A binder for the Flavobterium DUF4304 domain-containing protein faced a mixed chemical problem at this site. The target's helices presented aromatic and aliphatic side chains, which favor being covered, alongside polar and charged groups, which need either water or a suitable partner.

The target sequence: MEYLNNSIYGNESLSKIIDNLRDWNFETLDGIGFCRKHDKYSFIELKVYHLSHYPEKDKIENHYSYYSYLDWKVDTNQFPLDYYEYGKEELIKYAEFITNWFSSIKGEKINLVFEINFAGYAPADTWGRGAAGQALLNAIVSCFDKDLYKIGMERKERDHPLENGIYQSVYSPRRI

The starting design, a 68-residue minibinder with two helices: HLRPLTDEEFVELARAFAAKWEQILAGFLQMQRNGADGEEDDRRDDELQDQFRELFDAFEREKRRMQQ

Structure prediction before any mutation:
């Protein structure tokens, strides 16, 4: 699969993602994405719902825009609340922009729920300042690209390994 | 006192920014495919992030204008 990794992820990859989004019939989407820079790191795993299909829509706290809802279900024993609070406004803004993009592709108003079930952080790196938003974006495109999703899962297994049945939110690559 | 956008206004807002956003997204996907970790690649990524931030600011401004 070296050909796919080196030559086609530009405009051809985006075209396929858009075609898959256009064909999306509101089934639950699964996404995983990350952003790694020299001073920034964020990792996000989520499910995306059309609002009408979200089982807990009556329980969502409304700190969202009019059209997108962020449901933070990350384990607070694993992920420090301070990291989330630093990136929360960024996630909300990116989620609204993504919701608008879905609406432009579908040609109708779409309301989305972004249910974030896992997040990863690195203690020496900032979680916000663009990293959280980029991780969210990469997670969304992975909903429509099996190869990107696979890359995200492999990164999770490597950098946030399973220990005692629990994936570690702290960046903890297995190699020493 | 910002009112919600109508459905038609929401779609109009989405259309206004979709093409430019898709250009930026294609740039991010290309960078990610190349596995770039060097300083020069960091500068390119920073440029795309700056363009996205500028797009975000324009989007928020237009949304607020439409909500008044």
């Amino acid at each position: 699969m070296e050909y796919l990794n080196n030559s086609i992820y530009g405009n051809e990859s985006l075209s396929k993602i858009i075609d898959n989004l256009r064909d999306w019939n509101f089934e639950t989407l699964d996404g995983i994405g990350f952003c790694r820079k020299h001073d920034k790191y964020s990792f996000i795993e989520l499910k995306v719902y059309h609002l009408s299909h979200y089982p807990e829509k009556d329980k969502i706290e409304n700190h969202y825009s009019y059209y997108s809802y962020l449901d933070w279900k990350v384990d607070t024993n694993q992920f420090p609340l301070d990291y989330y609070e630093y990136g929360k406004e960024e996630l909300i803004k990116y989620a609204e922009f993504i919701t608008n993009w879905f609406s432009s592709i579908k040609g109708e108003k779409i309301n989305l729920v972004f249910e974030i079930n896992f997040a990863g952080y690195a203690p020496a790196d900032t979680w916000g300042r663009g990293a959280a938003g980029q991780a969210l974006l990469n997670a969304i495109v992975s909903c429509f690209d099996k190869d990107l999703y696979k890359i995200g899962m492999e990164r999770k297994e490597r950098d946030h390994p399973l220990e005692n049945g629990i994936y570690q939110s702290v960046y903890s690559p297995r190699r020493i | 006192h910002l009112r919600p956008l109508t459905d038609e206004e929401f779609v109009e807002l989405a259309r206004a920014f979709a093409a430019k956003w898709e250009q930026i997204l294609a740039g991010f996907l290309q960078m990610q495919r190349n596995g770039a970790d060097g300083e020069e690649d960091d500068r390119r990524d920073d440029e795309l992030q700056d363009q996205f931030r500028e797009l975000f600011d324009a989007f928020e401004r237009e949304k607020r204008r439409m909500q008044q």

All structures and effects on binding described here were computed predictions, and none was measured in a laboratory. Each variant was built on and compared with the template, meaning the best design up to that point. Substitutions always refer to the binder.

The first variant carried F10V, in the binder's first helix, where the phenylalanine had rested against target Y67, T99, N100, S103 and K109. With F10V in place, predicted binding was stronger than for the starting design. Of those partners, the valine kept only Y67 and K109. The contacts alone did not explain the gain, but a smaller side chain may have let the helix settle more comfortably. F10V entered the template.

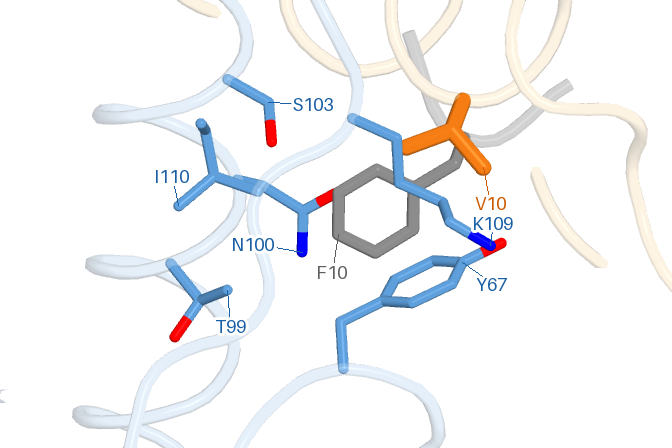
F10V with target Y67, N100, S103 and K109, showing the old side chain in gray, the new one in orange and target residues in blue. Dashes in these pictures mark polar contacts in a single prediction; only those that persist from model to model count as bonds in the text.

F17D replaced a first-helix phenylalanine that only grazed target F97. All told, this variant was predicted to bind more weakly than the template. The aspartate found no lasting partner, and binder E22 lost its hydrogen bond to target W101, although binder P4 gained contact with target Y66. A carboxylate is costly to remove from water and probably suited this aromatic neighborhood poorly. F17 was retained.

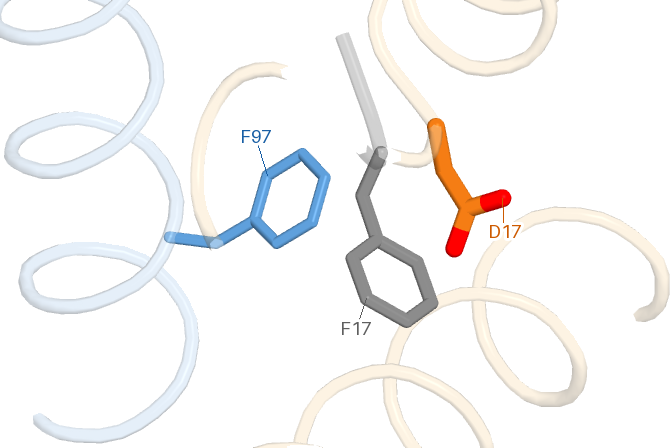
F17D beside target F97.

V11H and Q30T came together, toward opposite ends of the first helix. Binder V11 had touched target loop residues G107 and E108, while Q30 lay against target N6. The variant was predicted to be a far weaker binder than the template and was set aside. Both new residues kept the old partners, but binder R15 lost its contact with target S104, including a hydrogen bond to the backbone. The larger histidine may have shifted the helix, though its effect could not be separated from that of Q30T.

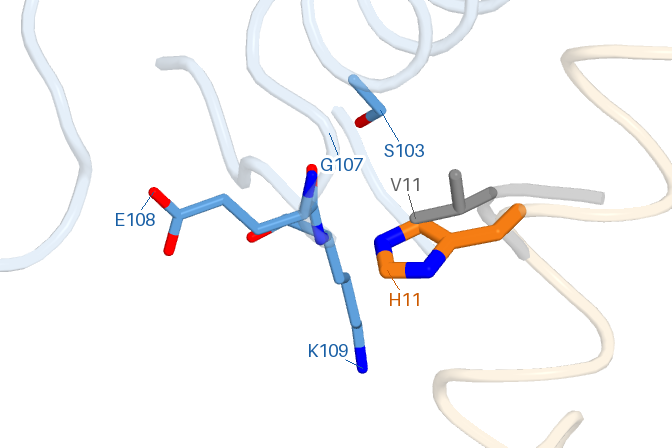
V11H with target S103, G107, E108 and K109.

R15T replaced that same first-helix arginine, which leaned on target S104 and hydrogen-bonded to its backbone. Within the binder, this change left predicted affinity essentially unaltered. The threonine only brushed S104, so the hydrogen bond appeared dispensable, and its loss alone was unlikely to explain the preceding result. The template kept R15.

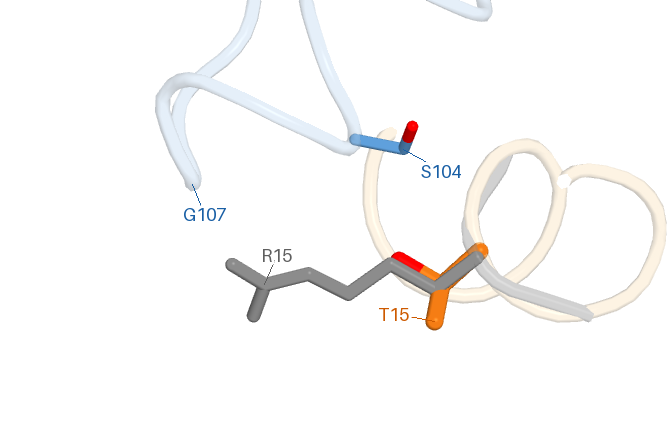
R15T near target S104 and G107.

E22I and F52I altered both helices. In the first, E22 had touched target L14 and I18 and hydrogen-bonded to W101; in the second, F52 had met target Y94 and F97. With both in place, modelled binding was weaker than for the template. Binder I22 kept L14 and I18 but could not accept the hydrogen bond, I52 kept only Y94, and binder L25 lost target V141. Either the missing polar bond or the reduced aromatic packing could have been responsible. Neither substitution was kept.

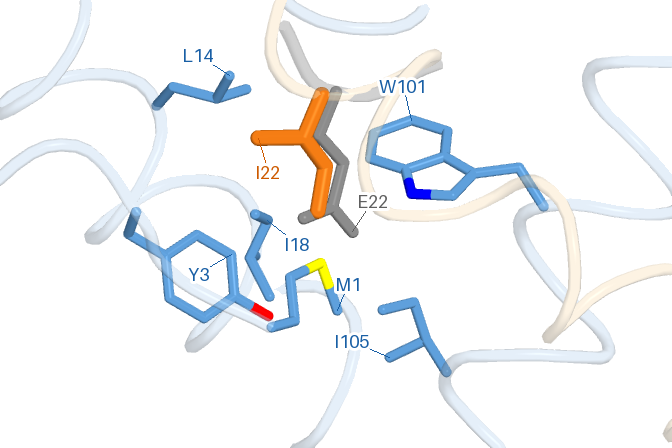
E22I with target L14, I18 and W101.

A14Y put a large ring on the first helix, where alanine had sat against target N100 and S104. Overall, the variant was predicted to bind far more weakly. The tyrosine added target F97 and W101 to those partners, but binder V10 lost target K109, V11 lost G107, and R15 lost its hydrogen bond to S104. The ring probably wedged the helix away from the target, gaining contacts at its neighbors' expense. The template stayed as it was.

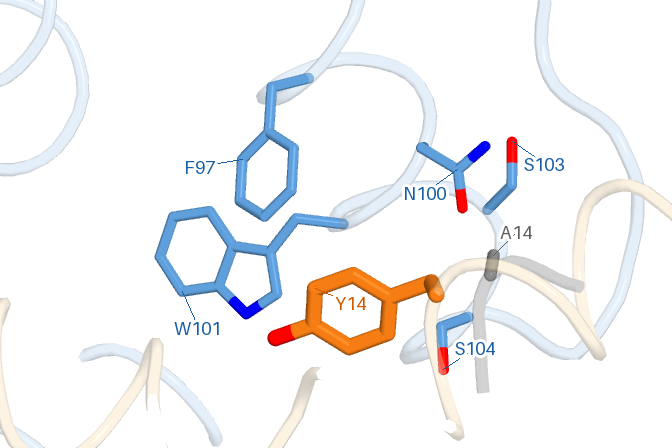
A14Y among target F97, N100, W101 and S104.

V10R exchanged the valine lying against target Y67 and K109 for arginine. This variant was a weaker predicted binder than the template. The arginine kept both partners and hydrogen-bonded to the backbone of target I110, but brought its positive charge close to K109. Binder K63 also lost its salt bridge with target E96. Repulsion and renewed bulk plausibly outweighed the new bond, and valine remained.

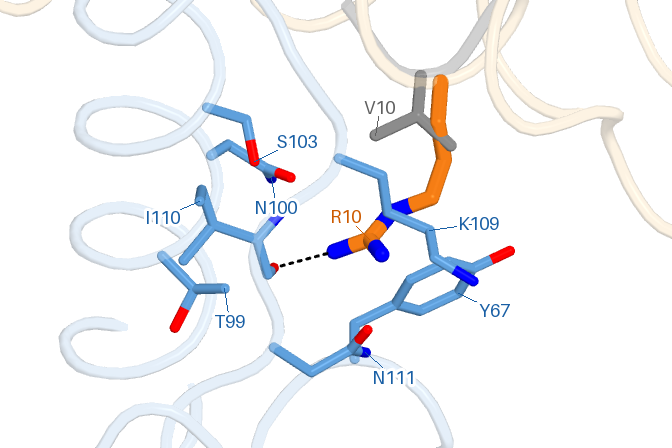
V10R with target Y67, K109 and I110.

A14G removed the methyl group that faced target N100 and S104. The change increased the binder's predicted affinity. Glycine only skimmed target N100, W101 and S104, yet binder W21 gained target I98, F52 gained L137, and P4 gained Y66. Some contacts disappeared, including the R15 hydrogen bond. Glycine usually destabilizes a helix, but here it may have allowed a closer fit, consistent with the tyrosine result. A14G joined F10V in the template.

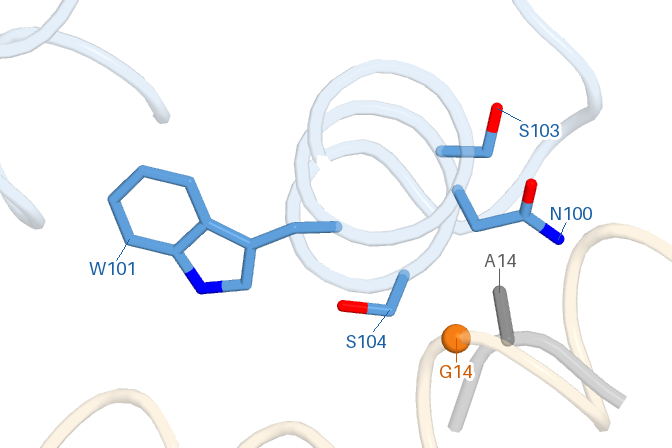
A14G facing target N100, W101, S103 and S104.

W21I was paired with D42H. The first-helix tryptophan had nestled among target F97, I98, W101 and L137, while D42, in the second helix, scarcely reached target K37 and H38. With the pair in place, predicted binding was far weaker, and both were dropped. Binder I21 lost I98 and L137. H42 settled against K37 and H38 and hydrogen-bonded to the latter's backbone, but binder D46 lost its salt bridge to K37. Removing the broad indole from a hydrophobic patch seemed the likelier cause, although no variant isolated it.

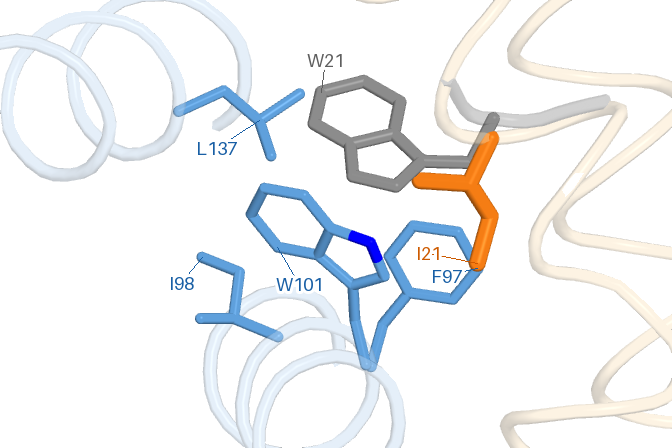
W21I among target F97, I98, W101 and L137.

N34A shortened a residue at the end of the first helix that lightly touched target N6. On balance, the variant was predicted to bind much as the template did. The alanine had no persistent partner, while binder R33 picked up target Y9. This peripheral position seemed to contribute little, and the substitution was not adopted.

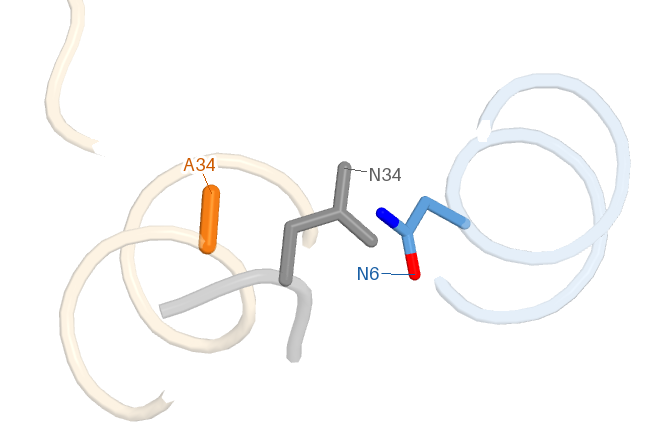
N34A near target N6.

R33L replaced the neighboring arginine, which had hydrogen-bonded to target S13. The variant was about the same as the template in computed binding. Leucine lay against target Y9 and L148, binder L29 also reached L148, and binder Q30 hydrogen-bonded to the backbone of target N6. These gains may have offset the lost bond. R33 stayed.

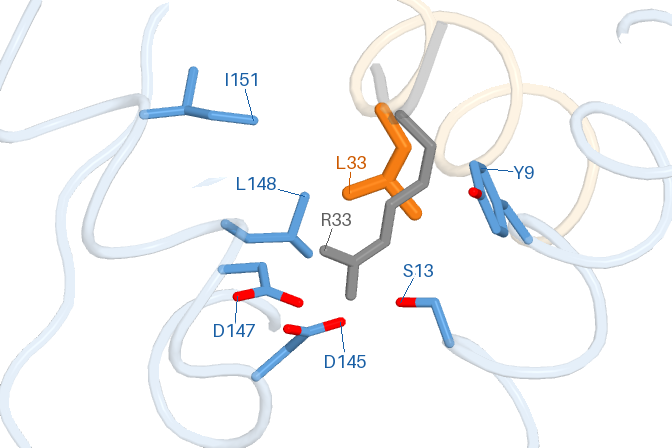
R33L with target Y9, S13 and L148.

F28L trimmed a first-helix side chain that rested on target Q134. The change did not appreciably alter predicted affinity. Leucine made only glancing contact with Q134, suggesting that the ring's contact with this polar residue had been worth little. The template was unchanged.

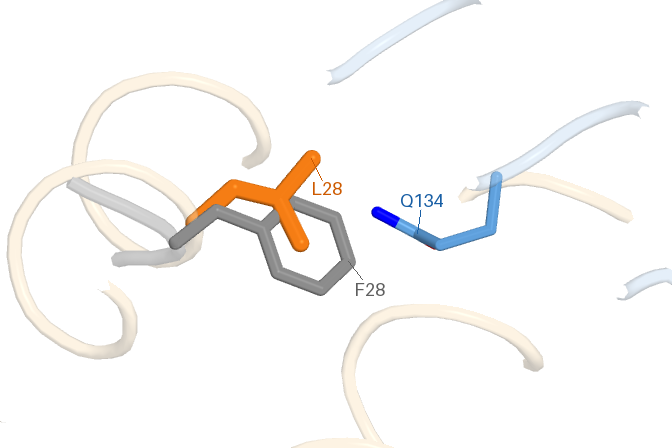
F28L beside target Q134.

D41A and F56V both fell in the second helix. D41 had no stable target contact, whereas F56 lay against target K93, Y94 and F97. With both in place, predicted binding was stronger than for the template. Binder A41 remained unengaged, and V56 kept the ring's partners. Binder V11, F17 and F28 gained packing against target S103, F97 and L137, respectively, while L29 left target S13, L14 and I17. A smaller residue may have let the binder reseat, or alanine may have steadied its acidic stretch of helix. Neither could be credited alone, and both were carried forward.

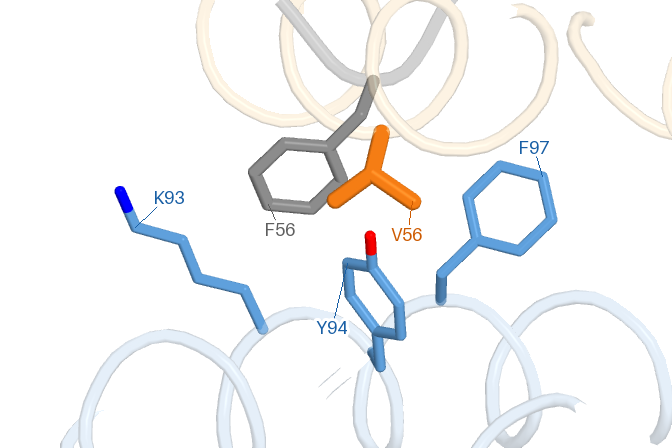
F56V with target K93, Y94 and F97.

Q49E placed a charge in the second helix, where glutamine had touched target Q134 and hydrogen-bonded to N138. All told, the variant was expected to bind about as strongly as the template. Glutamate met target G130 and formed a salt bridge with K37, but also approached target E90. The attraction may have been cancelled by that repulsion and the lost hydrogen bond. Q49 was retained.

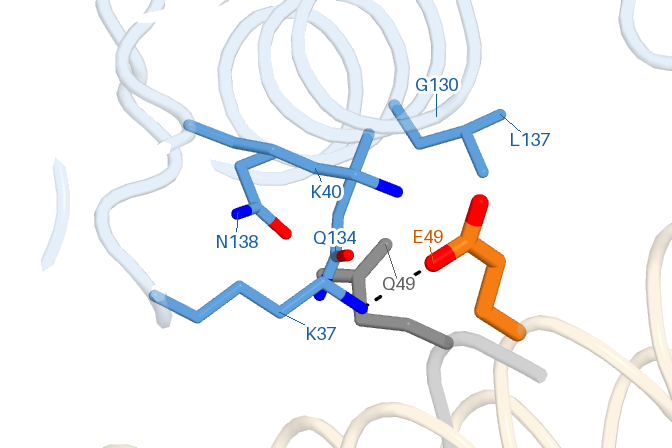
Q49E with target K37, G130, Q134 and N138.

Q49Y substituted a ring for the same glutamine, the partner of target Q134 and N138. This variant was essentially no different from the template in predicted binding. Tyrosine lay along target G130 and Q134 and hydrogen-bonded to their backbone, apparently trading one set of interactions for another of similar value. It was not kept.

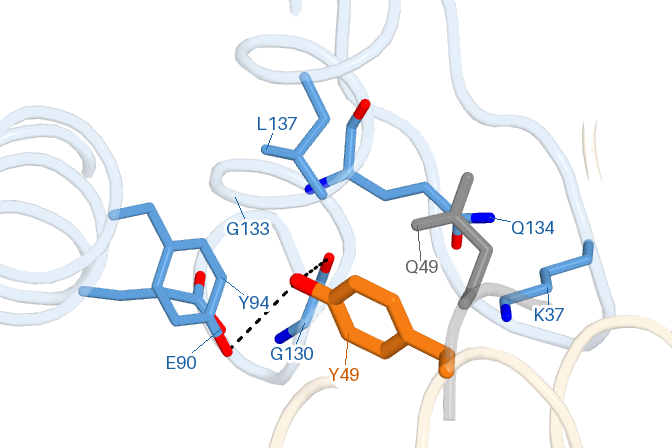
Q49Y with target K37, E90, G130 and Q134.

The best design overall combined F10V, A14G, D41A and F56V. It was predicted to bind far more strongly than the start, and its interface was modelled with confidence.

Its sequence: HLRPLTDEEVVELGRAFAAKWEQILAGFLQMQRNGADGEEADRRDDELQDQFRELVDAFEREKRRMQQ

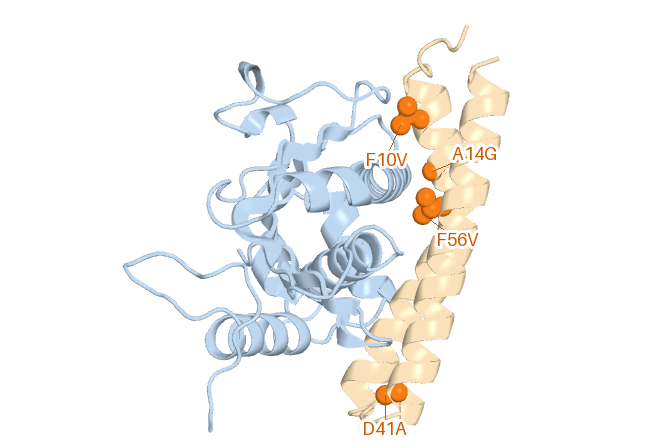
The final complex, with the target in pale blue, the binder in pale orange and side chains that differ from the start as orange spheres.

The predictions favored a binder that covered target Y94, F97, I98, W101 and L137 with hydrophobic side chains, including binder F17, W21, L25 and F52. Around these, binder E22 hydrogen-bonded to target W101, and salt bridges joined binder D7 to target K109, D45 and D46 to K37, and K63 to E96. Support for W21, E22 and F52 came from paired substitutions, and that for L25 and the salt bridges from modelled contacts alone.

Near target N100 and S104, the predictions favored small side chains: valine at binder position 10 and glycine at 14. Valine also sufficed at 56 alongside alanine at 41, while positions 15, 28, 33, 34 and 49 tolerated the substitutions tried. The features to avoid were bulk at 14, negative charge at 17, positive charge beside target K109 and, less certainly, histidine at 11 or loss of the tryptophan at 21.